The target was a bacterial TIGR02391 family protein: MKGLLECRSTHPEVFKYCRAELLQDNYFHAVFEAIKGLGQRIRKMSGLKSDGADLVSTAFSTKSPIIALNSLSSETEVSEQKGVANLLTGVFGAVRNPVAHAPRTEWTMPEQDAVDMFSLVSYLHRKLDSASVVSGGKV

The starting nanobody, numbered sequentially along its chain, was: QLQLVESGGGLVQAGGSMRLSCAASGTISNYVMGWHRQAPGKQRELVAKIFVKLTYYDDSVKGRFTISRDNTKNTVYLQMNSLKVEDTAVYYCAAWRRGERKPAYWGQGTQVTVSS

Predicted structure:
């Protein structure tokens, strides 16, 4: 798993929170930890304390953005921001309830599904790398 | 490293106008640029930011202050209208790297004093 993700040039932030789980072949939990890391990065960038859909809708608002993925100067650019925000909301939603209510031993994921999810989280981190923090915050 | 030098501060009557300038030592097109201010005995606070066409203003200055930039001159401006005594502060130019919440570079500051 780890060697395959490195061959794909996976974003380094994907590994920051899930390295131990990958060594244990606990793919579901590794994906969950990678997604938590993505949320923590958005909180650090924005200064917000919320999570999930509330975090994303506030941070990536196209009317009053805190984080801008582009200049928001055209219909295409606005659509990109909305589209990436929808991906973030979906990613945060996909893992929230199963982890909260299921025993760890019932958390399973095929290797290919884990690779695909890590690739999605990696893409989202690369969008954040190009983003600008455009509002709010004290020194 | 980017160096920022503010100018245009001074003494002004309440209700008056003033324009601050921030000259950068290099290209500013890839930075978020902005202004902070620090009144006596208070913490430094964000006043305005600009990234390309996106602007942000603190609620206390909306409608009175306008931030702008001239990338060909590597200069950022703060037009301050309808000035109030509570706008009295040292004004600092700042620059943010992409993905950063806090500024990477600061100017030395310019004093703005609004008298009644």
């Amino acid at each position: 798993m780890k060697g395959l993700l490195e061959c794909r040039s996976t974003h380094p932030e994907v590994f920051k929170y899930c390295r131990a789980e990958l060594l244990q072949d606990n793919y579901f939990h590794a994906v969950f930890e990678a997604i938590k890391g993505l949320g923590q990065r958005i909180r650090k960038m924005s200064g917000l304390k919320s999570d999930g859909a509330d975090l994303v809708s506030t941070a990536f608002s196209t009317k009053s953005p805190i984080i801008a993925l582009n200049s928001l100067s055209s219909e295409t650019e606005v659509s990109e921001q909305k589209g990436v925000a929808n991906l973030l909301t979906g990613v945060f939603g996909a893992v929230r309830n199963p982890v909260a209510h299921a025993p760890r031993t019932e958390w399973t994921m095929p290797e290919q599904d884990a690779v695909d999810m890590f690739s999605l989280v990696s893409y989202l981190h690369r969008k954040l790398d190009s983003a600008s923090v455009v509002s709010g915050g004290k020194v | 490293q980017l160096q920022l030098v503010e100018s245009g501060g001074g003494l002004v009557q309440a209700g008056g106008s003033m324009r601050l300038s921030c000259a950068a030592s290099g290209t500013i097109s890839n930075y978020v640029m902005g202004w902070h201010r620090q009144a006596p005995g208070k913490q430094r606070e964000l006043v305005a930011k600009i990234f390309v066409k996106l602007t942000y203003y603190d609620d206390s200055v909306k409608g009175r202050f306008t931030i702008s930039r001239d990338n060909t001159k590597n200069t950022v401006y703060l037009q301050m209208n309808s000035l109030k005594v509570e706008d009295t502060a040292v004004y600092y130019c700042a620059a943010w790297r992409r993905g950063e919440r806090k500024p990477a570079y600061w100017g030395q500051g310019t004093q703005v004093t609004v008298s009644s």

All structures and binding outcomes described here were predicted by computation, and none was measured in an assay.

Swapping in asparagine in place of Arg101, in the binder's CDR3, gave a much stronger predicted binder. The arginine had rested against the target's Met45 and Gly47. Asparagine kept the Met45 contact, touched Val133 and formed a hydrogen bond to the backbone of Lys44. Its short amide side chain probably suited this helix end better than a long, flexible one. Elsewhere, binder Val32 met target Ser132, while binder Leu54 parted from target Ser71. The substitution was carried forward.

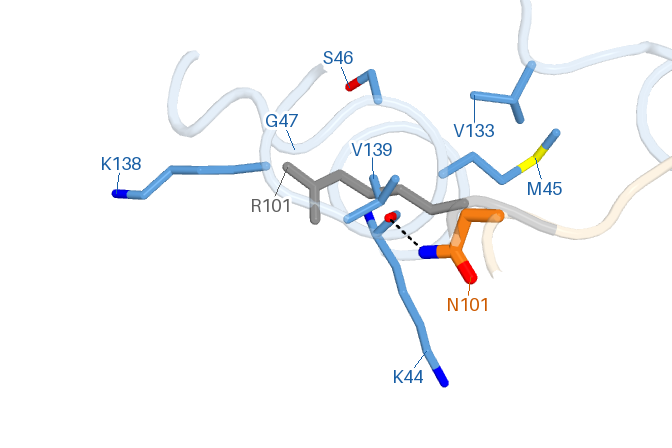
Asparagine (orange) in place of the binder's Arg101 (gray), with target residues including Lys44, Met45, Gly47 and Val133 in blue. Only one of the repeated predictions is pictured each time, with dashes for its possible hydrogen bonds; the description keeps to bonds found in a majority of the models.

With histidine in place of Val52, in CDR2, the binder was predicted to hold the target more firmly. Both side chains lay against the target's Ser71, so the contacts alone did not explain the gain, although a polar ring may be a better neighbor for a loop serine. His52 joined Asn101 in the best design so far.

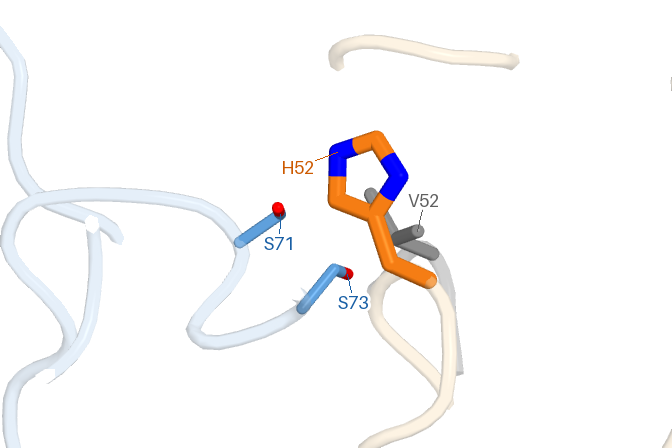
Histidine in place of the binder's Val52, with target Ser71 and Ser73.

The next candidate modeled leucine in place of Lys49, in CDR2, and it appeared to impair binding severely. The lysine had hydrogen-bonded to the target's backbone at Val133 and Ser135 and had also leaned on Ser135. With leucine, no reliable bound arrangement emerged. A hydrocarbon side chain cannot donate hydrogen bonds, which plausibly accounted for the loss. Lys49 stayed.

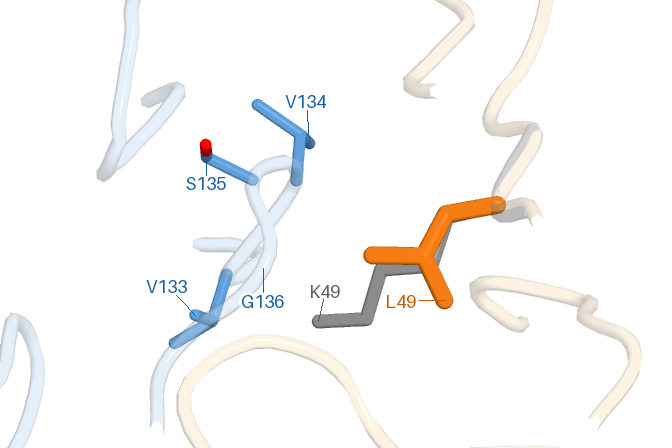
Leucine in place of the binder's Lys49, overlaid on the earlier design's pose, with target Val133 through Gly136.

As a result of putting serine in place of Arg98, in CDR3, predicted affinity was essentially neither gained nor lost. Serine touched the target's Ser130 as arginine had, and binder Phe51 picked up a contact with target Ala68. The arginine's length and positive charge therefore seemed dispensable, but the best design so far was left unchanged.

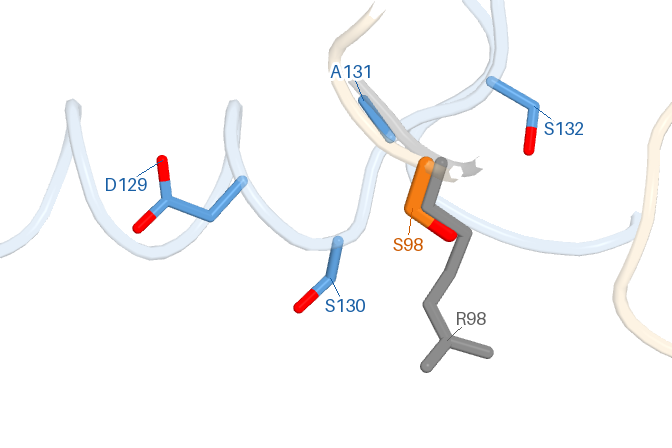
Serine in place of the binder's Arg98, with target Asp129 through Ser132.

Swapping in serine in place of Phe51, in CDR2, left a far weaker binder in the prediction. The phenyl ring had lain across the target's Ser132 and Val134, whereas the serine candidate could not be placed on the target with confidence. A small polar side chain probably could not replace the ring's broad nonpolar surface against Val134. Phe51 was retained.

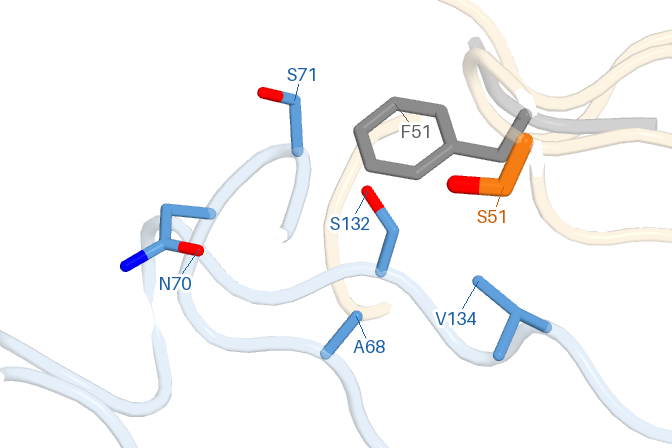
Serine in place of the binder's Phe51, overlaid on the earlier design's pose, with target residues including Ala68, Ser132 and Val134.

With tryptophan in place of Lys49, the binder was expected to hold the target much less firmly. No dependable complex was obtained. Tryptophan has a hydrogen-bond donor, but it is fixed in a bulky ring and probably could not reach the target's backbone at Val133 and Ser135 as lysine did. Together with the leucine result, this suggested a need for a slender, flexible donor, and lysine was kept.

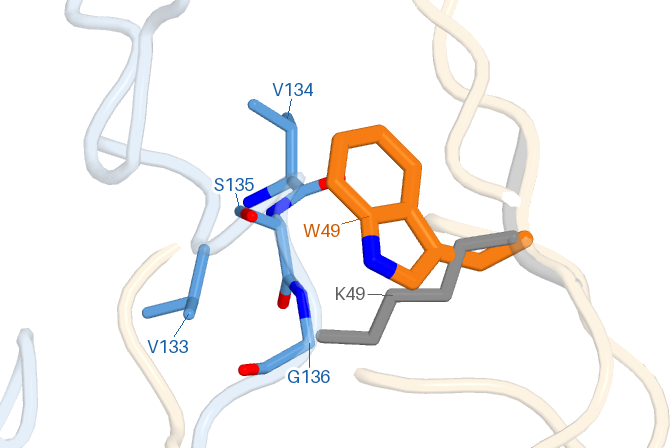
Tryptophan in place of the binder's Lys49, overlaid on the earlier design's pose, with target Val133 through Gly136.

Alanine in place of Gly99, in CDR3, was modeled next, and it appeared to enhance binding. Glycine had made a backbone-to-backbone hydrogen bond with the target's Ala131. Alanine preserved that bond and added a contact with target Asp129. Its methyl group may have filled a small gap, and it may also have steadied the loop, since alanine allows fewer backbone conformations than glycine. The best design so far now carried His52, Ala99 and Asn101.

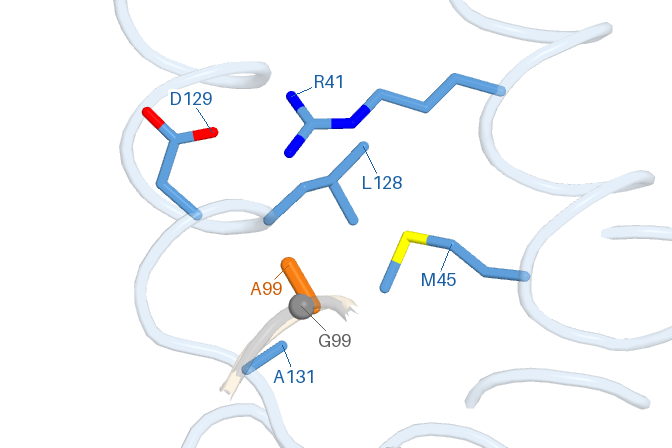
Alanine in place of the binder's Gly99, with target Arg41, Met45, Leu128, Asp129 and Ala131.

As a result of introducing aspartate in place of Arg98, a great deal of predicted affinity was lost. In the best design so far, the arginine touched the target's Ser130 and hydrogen-bonded to its backbone. The aspartate candidate had no trustworthy binding position. Because serine had been tolerated earlier, removing arginine seemed an insufficient explanation, and repulsion from the target's nearby Asp129 was a likelier cause. Arg98 remained.

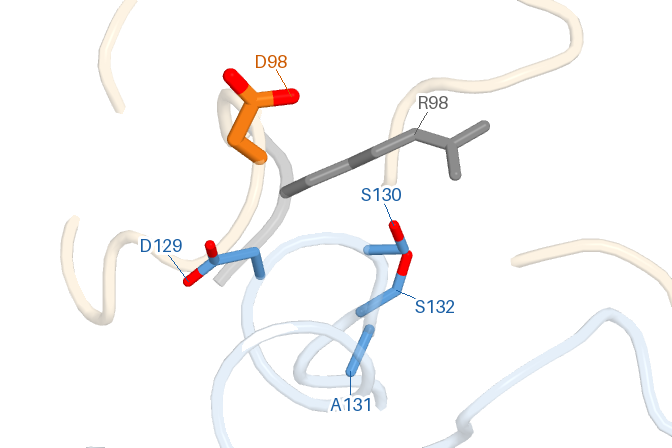
Aspartate in place of the binder's Arg98, overlaid on the earlier design's pose, with target Asp129 through Ser132.

Swapping in histidine in place of Tyr56, in CDR2, produced a binder computed to be about equally good. Tyrosine had covered the target's Ser135 and Gly136, while histidine touched only Ser135 and hydrogen-bonded to it. The binder's Lys49 shifted a hydrogen bond from the backbone of target Ser135 to that of Gly136. In addition, the binder's framework Arg44 met target Val139, and its Asn101 formed a backbone-to-backbone bond with target Lys138. These rearrangements brought no clear benefit, and Tyr56 was kept.

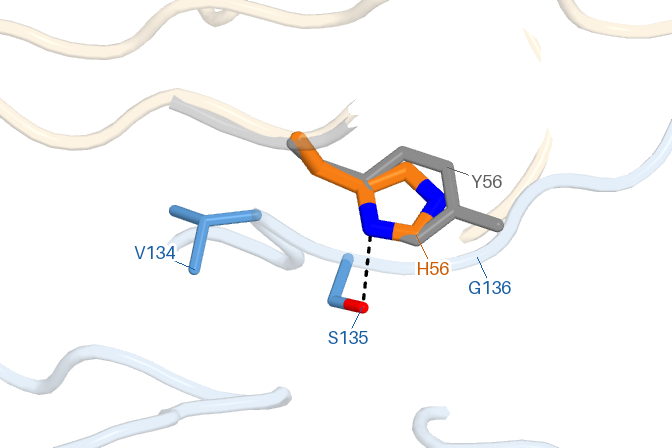
Histidine in place of the binder's Tyr56, with target Val134, Ser135 and Gly136.

With asparagine in place of Tyr56, the modeled binder held the target about as firmly as before. Like histidine, asparagine gave up the contact with target Gly136 and hydrogen-bonded to Ser135, and the same changes followed at the binder's Arg44, Lys49 and Asn101. An aromatic ring thus seemed optional here, perhaps because polar contacts could offset the lost packing. This substitution was not adopted either.

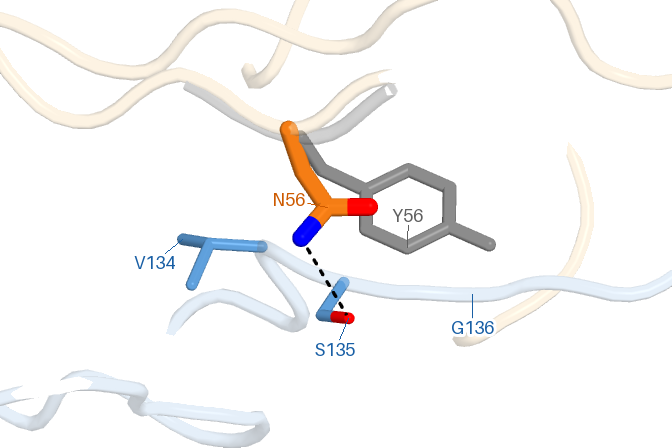
Asparagine in place of the binder's Tyr56, with target Val134, Ser135 and Gly136.

What was modeled next was isoleucine in place of Ala99, and it appeared to impair binding. Isoleucine retained the backbone bond to target Ala131 and the contact with Asp129, and it also reached Met45. Binder Phe51 gained a contact with target Ala68. More contacts did not make a better design, possibly because the larger, branched side chain crowded the site or strained the loop. Ala99 stayed.

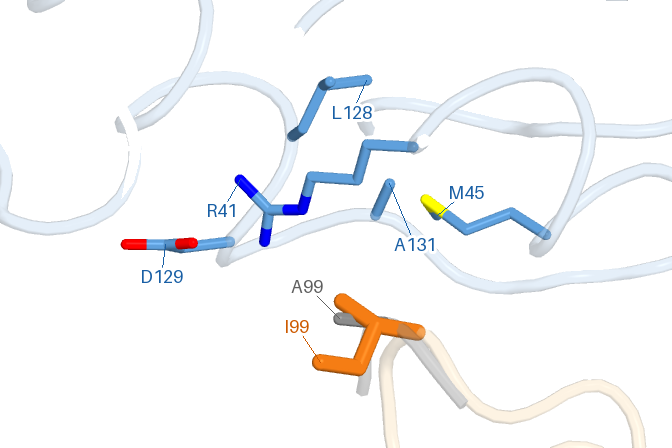
Isoleucine in place of the binder's Ala99, with target Arg41, Met45, Leu128, Asp129 and Ala131.

As a result of putting proline in place of Glu100, in CDR3, predicted affinity fell sharply. Glutamate had only grazed the target's Val133, and proline made no consistent contact, so the more telling changes were in the neighbors. Binder Ala99 traded target Asp129 for Met45, and binder Asn101 lost its hydrogen bond to target Lys44. Binder Phe51 also met target Ala68. Proline restricts the backbone and probably distorted the loop that positioned both neighbors. Glu100 was retained.

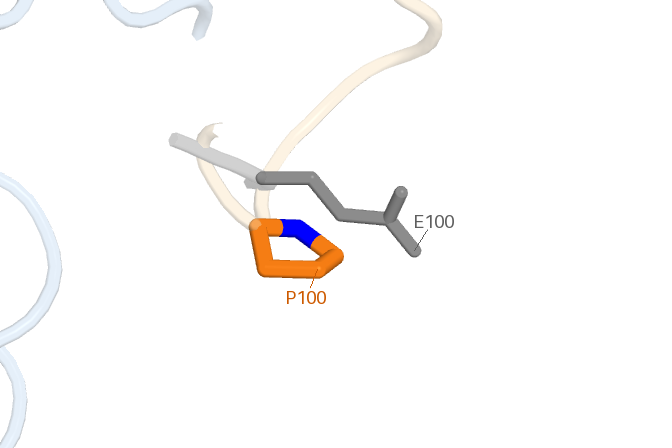
Proline in place of the binder's Glu100, with no target residue near enough to be drawn.

Swapping in leucine in place of His52 made for a weaker predicted binder. Leucine still sat against the target's Ser71, but binder Leu54 lost its contact with target Pro65. Both valine and leucine had now fared worse than histidine, suggesting that its polarity or flat shape suited this spot better than an aliphatic group. His52 was kept.

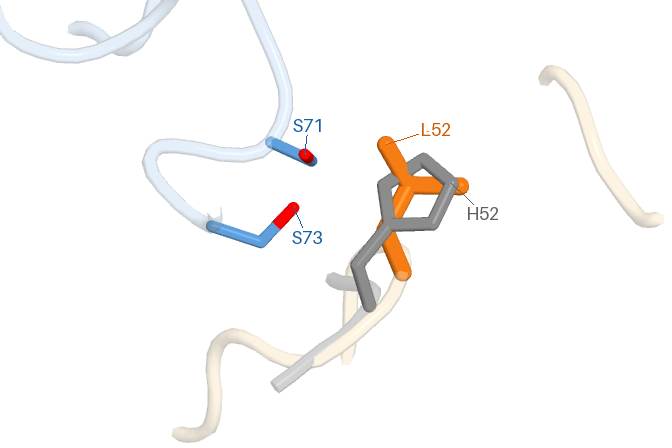
Leucine in place of the binder's His52, with target Ser71 and Ser73.

With proline in place of Leu54, in CDR2, the binder was predicted to hold the target less firmly. Proline touched the same nonpolar target residues, Pro65, Leu72 and Val134, and binder Phe51 gained a contact with target Ser71. The contacts did not account for the decline, though proline may have filled the patch less fully or bent the loop unfavorably. Leu54 remained.

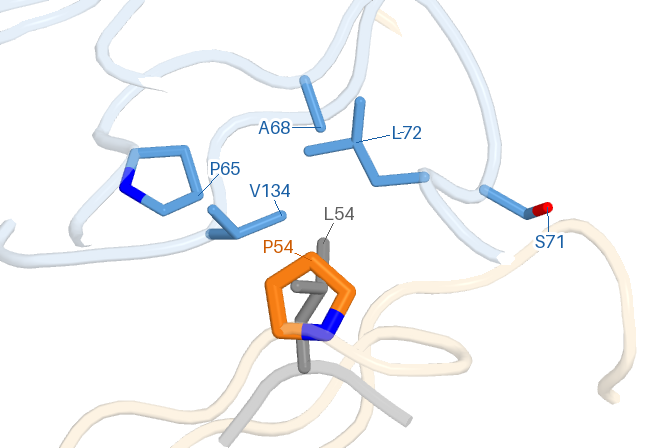
Proline in place of the binder's Leu54, with target residues including Pro65, Leu72 and Val134.

When serine in place of Val32, in CDR1, was modeled, it appeared to weaken binding. Valine had lightly brushed the target's Ser132, Val133 and Val134. Serine brushed only the first two, while binder Phe51 picked up target Ala68. Such faint contacts offered little explanation, but valine may have helped maintain a nonpolar environment around target Val134. The substitution was set aside.

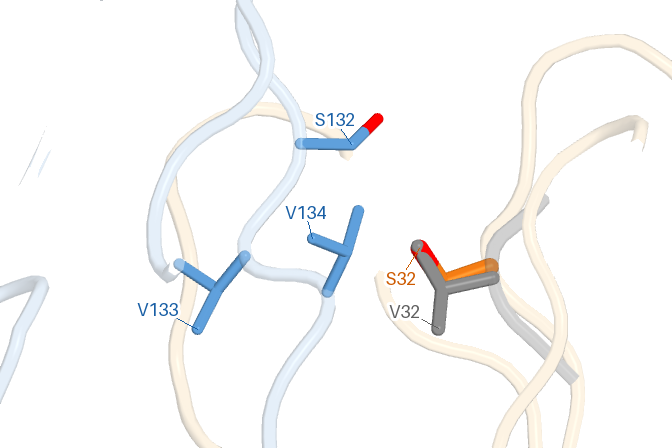
Serine in place of the binder's Val32, with target Ser132, Val133 and Val134.

The best design overall combined histidine in place of Val52, alanine in place of Gly99 and asparagine in place of Arg101. It was predicted to bind far better than the starting nanobody, and its interface was modeled with confidence.

Its sequence was: QLQLVESGGGLVQAGGSMRLSCAASGTISNYVMGWHRQAPGKQRELVAKIFHKLTYYDDSVKGRFTISRDNTKNTVYLQMNSLKVEDTAVYYCAAWRRAENKPAYWGQGTQVTVSS

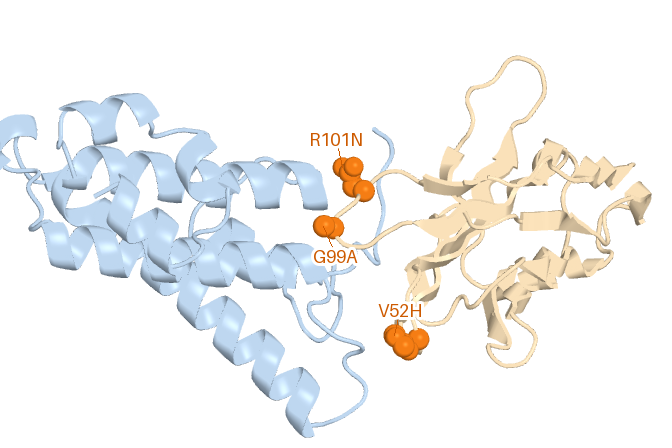
The whole final complex, with the target in pale blue, the binder in pale orange and the substituted His52, Ala99 and Asn101 side chains as orange spheres.

The predictions favored a binder that used CDR2 and CDR3 to hydrogen-bond to the target's backbone and cover the nonpolar side chains nearby, chiefly along Asp129 to Gly136. In CDR2, that meant lysine at 49 to reach the backbone of target Val133 and Ser135, phenylalanine at 51 and leucine at 54 around target Val134, and histidine at 52 beside target Ser71. In CDR3, they favored a small alanine at 99 next to target Asp129 and Ala131, and asparagine at 101 to engage target Lys44 and Met45. Binder position 56 accepted tyrosine, histidine or asparagine, and position 98 accepted arginine or serine. The predictions argued against hydrophobic replacements at binder position 49, serine at 32 or 51, aliphatic side chains at 52, negative charge at 98, branched bulk at 99 and proline at 54 or 100.